The target is a bacterial acetyltransferase.

Target sequence: MISTHNNAKLIIGSNCGFSGTVIGCFSEIIIESNVKCGANTLITDGDWHFNDVRSSPPRPIYIEENVWIGVNVIVLKGVRIGRNSVIGAGSVVTKNIPSNVIAAGNPCRVIKKITHFDNA

Starting nanobody, numbered sequentially along its chain: QVQLQESGGGLVQAGGSLRLSCAASGSTSDSDFWTWYRQAPGKQREWVATMRSENKKTYASSVEGRFTLSRDNAKNTVYLQMNSLKPEDTAVYYCNLNAGFEDYWGQGTQVTVSS

Predicted structure:
């Protein structure tokens, strides 16, 4: 399911895979190439109840190339996920995630660096 | 610690131009994202434009083609060139810097477009 407001921009790169992902775009969501999202993932750059005083303004989300997002992950407003990173299943991503890491949890935190690209 | 200062706002007639500046004091990175927001009276603050790099700039549909982002790395400053201004562009414009663990906001600069 995709919901995009009038002034908002949603850009999805090539070779992305989504399995029942909900995207709520109220400002800007850019998902670069080769991003895979597991089932029941929510990506939303805003609070859905704009009339509530506890709501704060939308803030863009950026998911860089070759990111793997596990099942049941929530990516919240203002988050940038760096290239090649892996987000563990069930995570709530509230802050930026660097490139080339495995991160997980609620709130999502870096667990370790990815070194699979080194030649042995 | 980063502090942001917006400048360049003012009163302008419709069809006119203004250039807003957002200068950062302190260390910034080429990987930091610079975002402009605006807030008209009685409305929620809304996204206007984002610079992710010199080659990766995105604009809200209502300003695309009229507003242009640029950067001066030596001055640690981002500019929003606003052309063909309309009365509906009247707002306080805020700069935001997303610097990883933290994000920073300026105090805002008033832009008023008269008909």
């Amino acid at each position: 399911m995709i919901s995009t407001h009038n002034n908002a921009k949603l850009i999805i790169g090539s070779n992305c895979g989504f399995s029942g992902t909900v995207i709520g775009c109220f400002s800007e969501i850019i998902i670069e190439s080769n991003v895979k999202c597991g089932a029941n993932t929510l990506i939303t750059d805003g609070d859905w109840h704009f009339n509530d005083v506890r709501s704060s303004p939308p803030r863009p989300i950026y998911i860089e190339e070759n990111v793997w997002i596990g099942v049941n992950v929530i990516v919240l407003k203002g988050v940038r996920i760096g290239r090649n990173s892996v987000i563990g299943a069930g995570s709530v991503v509230t802050k930026n995630i660097p490139s080339n890491v495995i991160a997980a949890g609620n709130p999502c935190r870096v667990i370790k660096k990815i070194t699979h690209f080194d030649n042995a | 610690q980063v502090q942001l200062q917006e400048s360049g706002g003012g009163l302008v007639q419709a069809g006119g131009s203004l250039r807003l500046s957002c200068a950062a004091s302190g260390s910034t990175s080429d990987s930091d994202f610079w975002t402009w927001y605006r807030q008209a009276p009685g409305k929620q603050r809304e996204w206007v434009a984002t610079m992710r790099s010199e080659n990766k700039k995105t604009y809200a549909s209502s300003v695309e083609g009229r507003f242009t982002l640029s950067r001066d790395n030596a001055k640690n400053t981002v500019y929003l060139q606003m052309n063909s201004l309309k009365p509906e562009d009247t707002a306080v414009y805020y700069c935001n810097l997303n610097a990883g663990f933290e994000d920073y906001w300026g105090q805002g600069t008033q832009v008023t477009v008269s008909s």

All structures and binding outcomes here come from a prediction model, and none has been measured experimentally.

The first candidate combines R52H in CDR2 with N98L in CDR3. Binder R52 rests against target I30 and Y62 and forms a salt bridge with target E32, while binder N98 hydrogen-bonds to target N96. The candidate is predicted to bind far worse, and the model cannot place it reliably. Histidine lacks arginine's reach and dependable charge, and leucine's side chain cannot hydrogen-bond, so either substitution could be responsible.

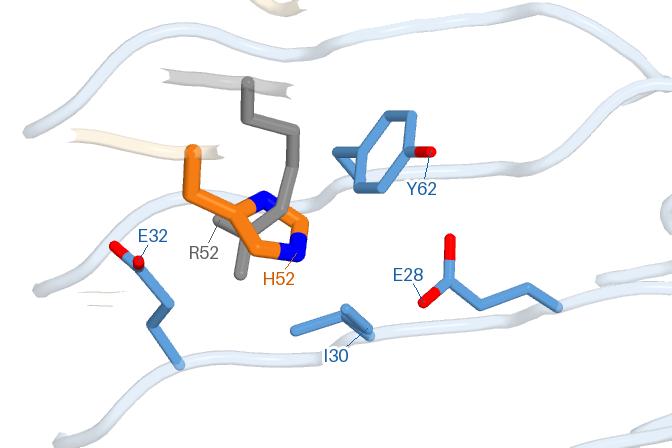
R52H near target E28, I30, E32 and Y62, with the old side chain in gray, the new one in orange and target residues in blue. Throughout, dashed lines are the polar contacts of just the one model drawn; some don't hold up in repeat predictions, and the text doesn't count them.

D103Y replaces a CDR3 aspartate that forms a salt bridge with target R59. Predicted binding is essentially unchanged. The tyrosine lies against target G78 and hydrogen-bonds to its backbone, perhaps making up for the lost charge pair. The starting design remains the current lead.

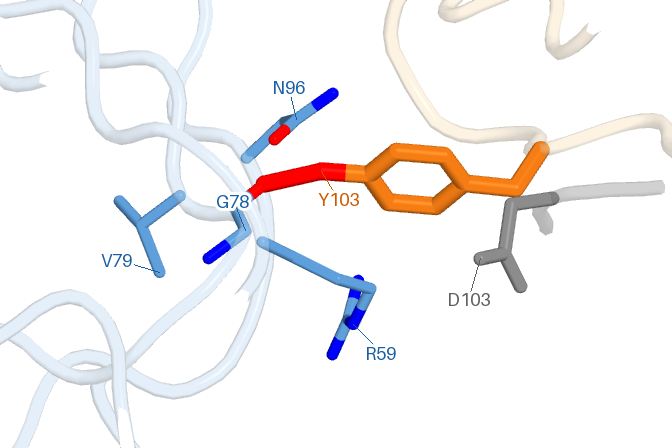
D103Y with target R59, G78, V79 and N96.

G100S adds a small side chain to a CDR3 glycine that only grazes target R80 and N96. The predicted effect is neutral. Binder S100 and A99 both gain backbone hydrogen bonds to target N96, but these bring no evident advantage, and the serine is not kept.

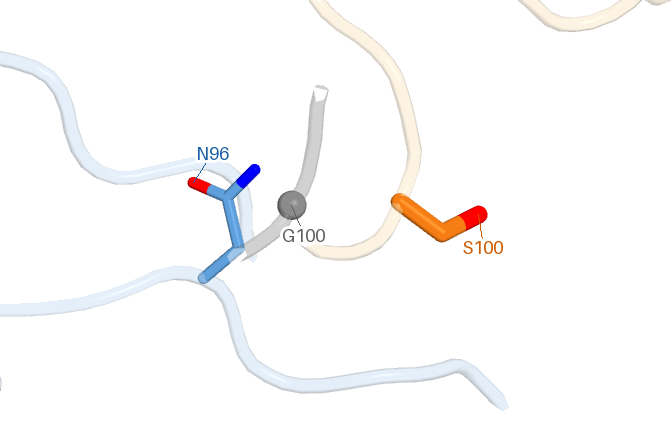
G100S beside target N96.

The next candidate pairs G100R with D103N, altering both that lightly touching glycine and the aspartate paired with target R59. It is predicted to bind about as well as the current lead, which stays. The backbone bonds to target N96 appear again and binder R100 leans on target P98, while N103 merely brushes target G78 and N96. The salt bridge to R59 again looks dispensable.

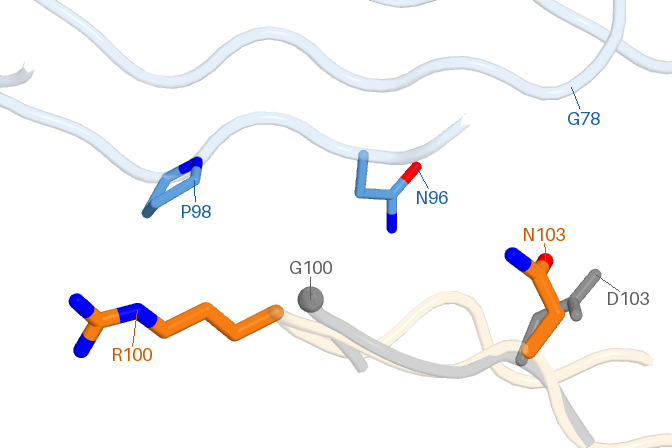
G100R and D103N near target G78, N96 and P98, with the old binder superimposed on the new pose.

In CDR2, T58A shortens a threonine that sits against target K9 and E28 and hydrogen-bonds to E28. Predicted binding is reduced, and no dependable pose emerges. Alanine has neither the hydroxyl nor the branched shape, so the threonine probably matters for its polar bond, its fit, or both.

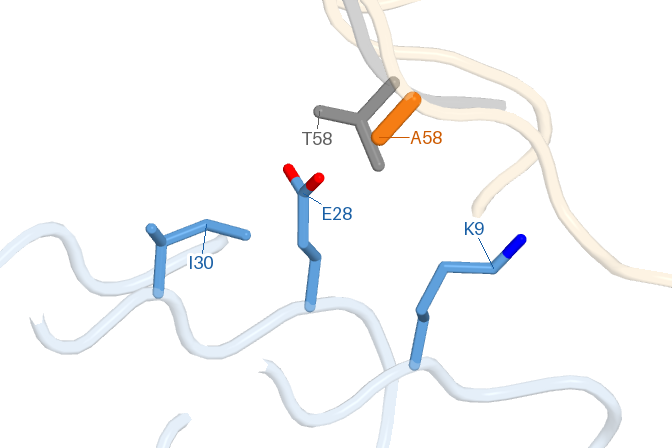
T58A with target K9, E28 and I30.

F33A and D103K come together. Binder F33, in CDR1, lies against target Y62 and R80, and binder D103 pairs with target R59. The predicted effect is strongly negative, leaving the pose uncertain. Losing the ring is a plausible cause, since position 103 tolerates other changes. However, lysine there could also be repelled by target R59, and the two effects cannot be separated.

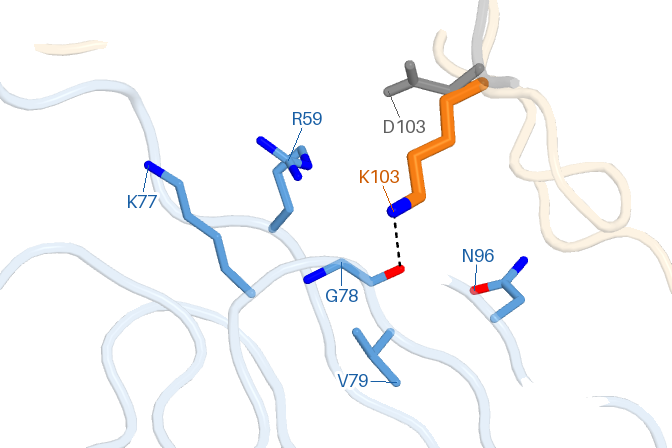
D103K with target R59, K77, G78, V79 and N96.

A99K changes a CDR3 alanine that has no stable contact with the target. This candidate is predicted to bind better and becomes the current lead. The lysine makes no lasting contact either, but its neighbors shift: binder N98 trades its hydrogen bond to target N96 for one to target R80, and binder F101 settles against target R80 and G82. The benefit is probably indirect, arising from how the loop sits.

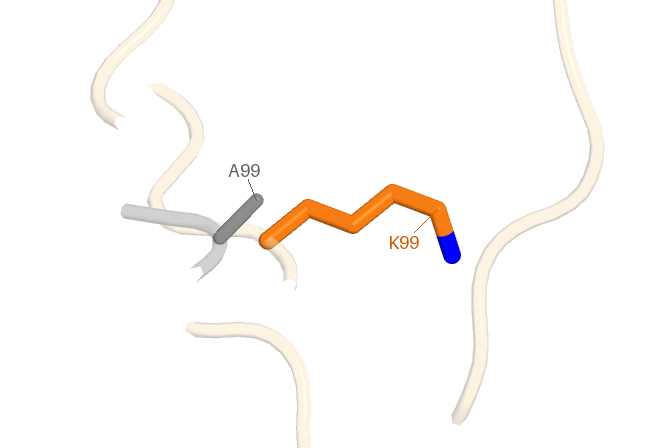
A99K, with the old binder superimposed on the new pose and no target residue close enough to draw.

Y59H alters a CDR2 residue that hydrogen-bonds to target K9 through the backbone. Predicted binding stays about level, and the current lead is retained. Histidine preserves the bond, as expected for a contact that does not rely on the binder's side chain.

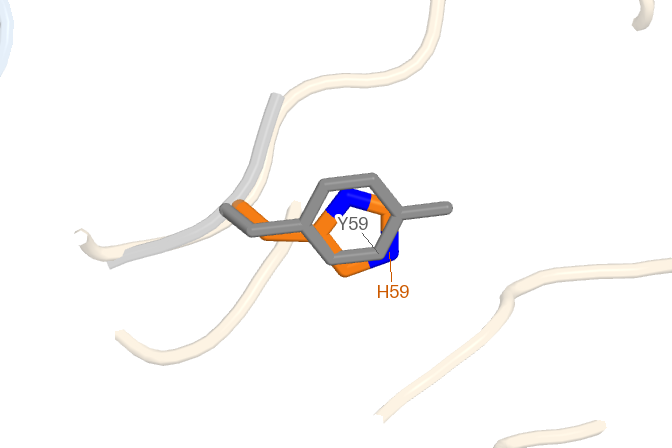
Y59H, with no target residue near enough to show.

F33Y adds a hydroxyl to the CDR1 ring lying against target Y62 and R80. Predicted binding is greatly improved, and this candidate, which also carries A99K, becomes the current lead. Tyrosine keeps both ring contacts and adds a hydrogen bond to target E64. It likely succeeds by placing a donor within reach of the carboxylate without disturbing the existing fit.

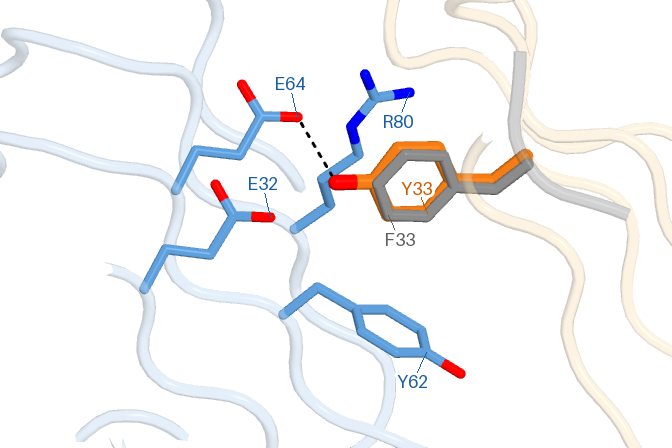
F33Y among target E32, Y62, E64 and R80.

Y33H then exchanges that tyrosine, with its ring contacts and its bond to target E64, for a smaller aromatic residue. The predicted effect is sharply negative. Histidine still touches target Y62 and R80, and binder T50 gains a hydrogen bond to target E28, but the bond to target E64 disappears. The shorter side chain probably cannot span the distance.

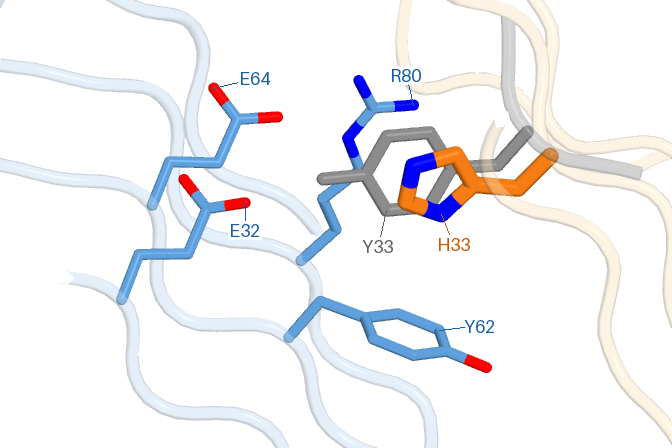
Y33H among target E32, Y62, E64 and R80.

R52E reverses the charge of the CDR2 arginine that contacts target I30 and Y62 and pairs with target E32. The candidate is predicted to bind much worse and has no trustworthy pose. Glutamate would face a like charge at E32 and offer less surface to I30 and Y62. Together with the earlier candidate containing R52H, this suggests the site needs a long, positive side chain.

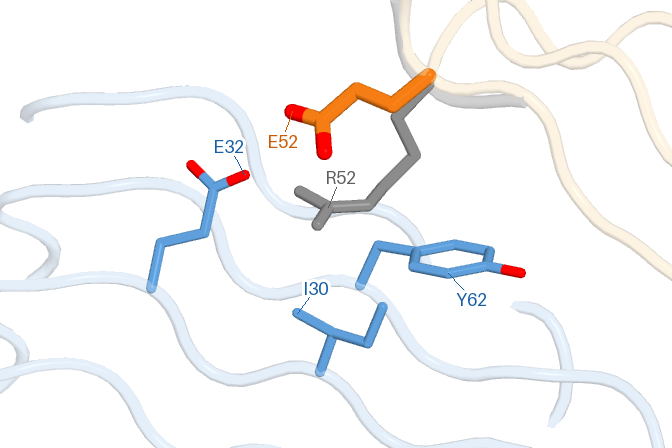
R52E near target I30, E32 and Y62, with the variant superimposed on the earlier design's pose.

K57T replaces a CDR2 lysine that makes no persistent target contact. Predicted binding is effectively unchanged, so the current lead stands. Threonine also stays clear of the target, though neighboring binder K56 loses its salt bridge to target E32. That bridge may matter less than the one from binder R52.

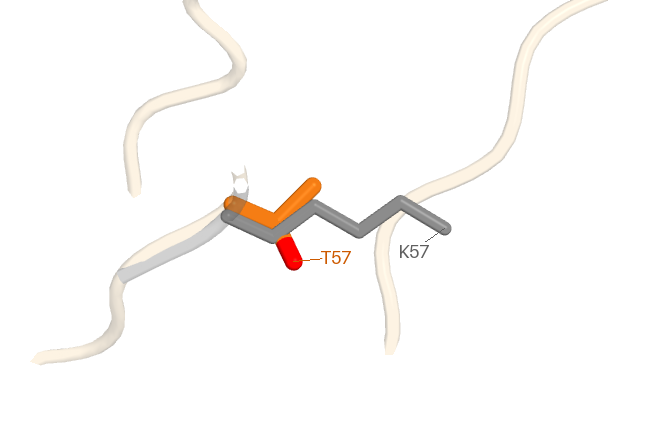
K57T, with no target residue within drawing range.

Another candidate joins S31E with G100N. Binder S31, in CDR1, makes a backbone hydrogen bond to target R80, while G100 has no steady contact in the current lead. The predicted effect is positive, and both substitutions are carried forward. Binder E31 keeps the backbone bond and adds a salt bridge to target R83, whereas N100 forms no regular contact. The new charge pair is the likelier explanation, although neither substitution is tested alone.

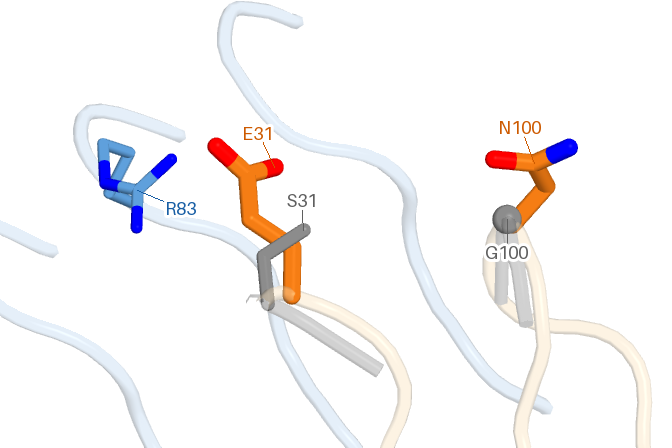
S31E and G100N, shown with target R83.

E31D is combined with N96P. Binder E31 holds the backbone bond to target R80 and the bridge to target R83, and the binder's own N96, at the base of CDR3, just skims target R59. Predicted binding is greatly reduced. Aspartate retains the backbone bond but loses the bridge, P96 has no stable contact, and binder S61 and S62 lose hydrogen bonds to target N7. Aspartate may be too short, and proline may distort the backbone supporting CDR3, so the loss cannot be assigned to either.

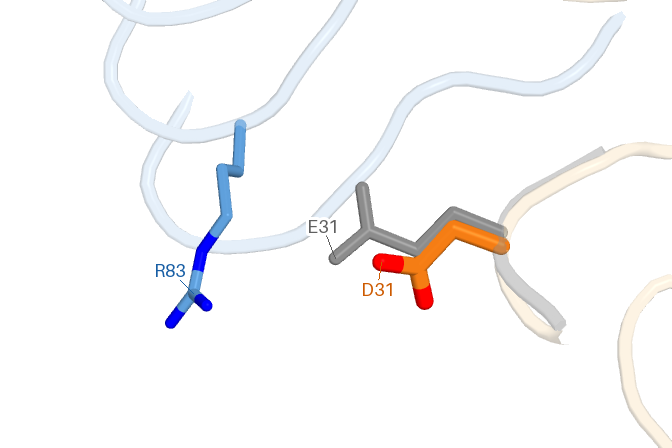
E31D with target R83.

Y33W puts a larger ring in place of the tyrosine that contacts target Y62 and R80 and bonds to target E64. It is predicted to bind far worse than the current lead. Tryptophan touches all of these residues but makes no hydrogen bond to target E64. Elsewhere, binder T50 gains a bond to target E28 while binder T58 loses its close fit against that residue. As with histidine, an aromatic ring seems unable to match tyrosine without a well-placed hydroxyl.

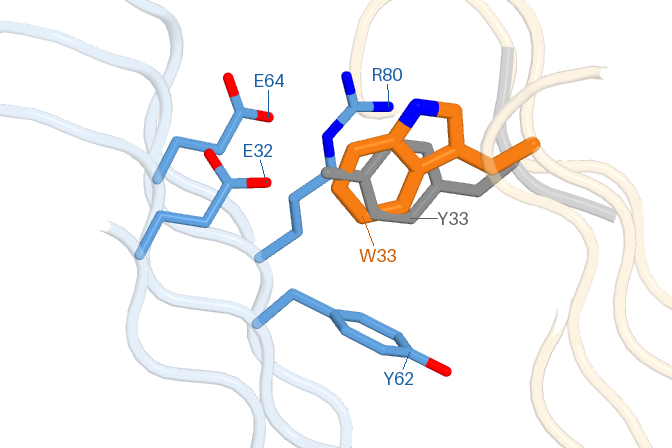
Y33W among target E32, Y62, E64 and R80.

N98R lengthens and charges the CDR3 residue that now hydrogen-bonds to target R80. Predicted binding falls steeply. Arginine instead bonds to the backbone of target P60 and G78 and presses against target Y62. Meanwhile, binder W47 loses contact with target K9, and binder S61 and S62 lose their bonds to target N7. The bulky side chain may shift the whole nanobody, gaining local contacts at the expense of distant ones.

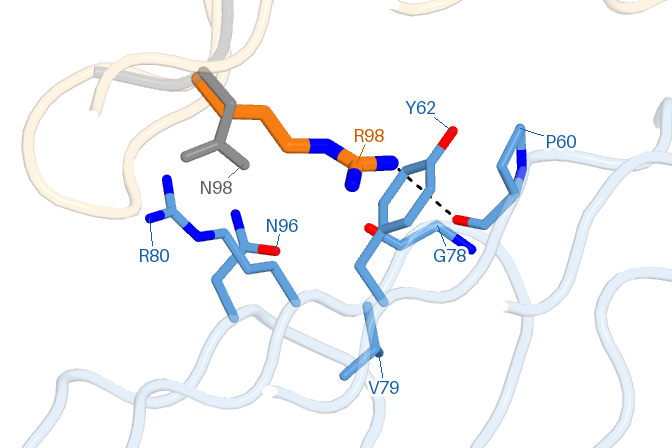
N98R with target P60, Y62, G78, V79, R80 and N96.

Y59H is tried again, this time in the current lead, where binder Y59 still makes its backbone bond to target K9. The predicted effect is once more neutral. The bond survives, suggesting that either ring serves here, and tyrosine stays.

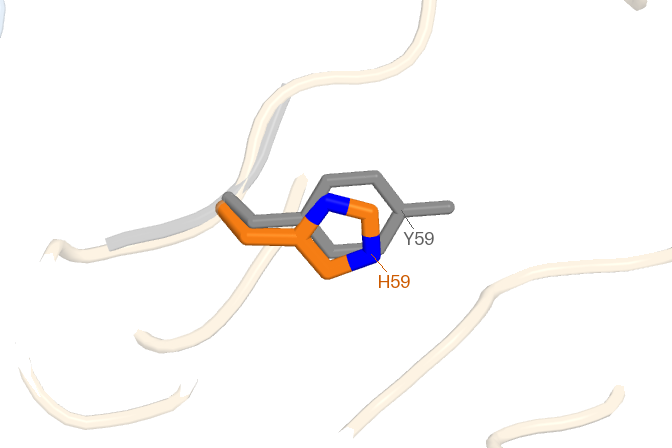
Y59H in the current lead, with no target residue close enough to draw.

The best design overall carries S31E, F33Y, A99K and G100N. It is predicted to bind far better than the starting nanobody, with a confidently modelled interface.

Final sequence: QVQLQESGGGLVQAGGSLRLSCAASGSTSDEDYWTWYRQAPGKQREWVATMRSENKKTYASSVEGRFTLSRDNAKNTVYLQMNSLKPEDTAVYYCNLNKNFEDYWGQGTQVTVSS

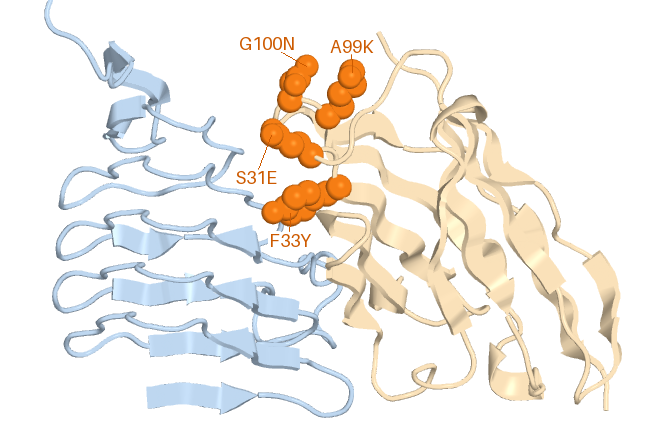
The final complex, with the target in pale blue, the binder in pale orange and side chains that differ from the start as orange spheres.

Against this target, the predictions favor tyrosine at binder position 33, with its ring against target Y62 and R80 and its hydroxyl reaching target E64. They also favor a long, positive arginine at 52 for target E32 and threonine at 58 for target E28. Glutamate at 31 probably helps by reaching target R83. In CDR3, they favor a compact, polar asparagine at 98 and lysine at 99, which appears to help binder F101 settle near target R80 and G82. Binder Y37, Q44, R45 and W47 add framework contacts around target P57, P60 and K9, though no candidate tests them.

Binder positions 57, 59, 100 and 103 tolerate at least some change. The predictions argue against histidine or tryptophan at 33, a negative charge at 52, alanine at 58 and arginine at 98. The pairs R52H with N98L, F33A with D103K, and E31D with N96P are also disfavored, though their individual effects remain unresolved.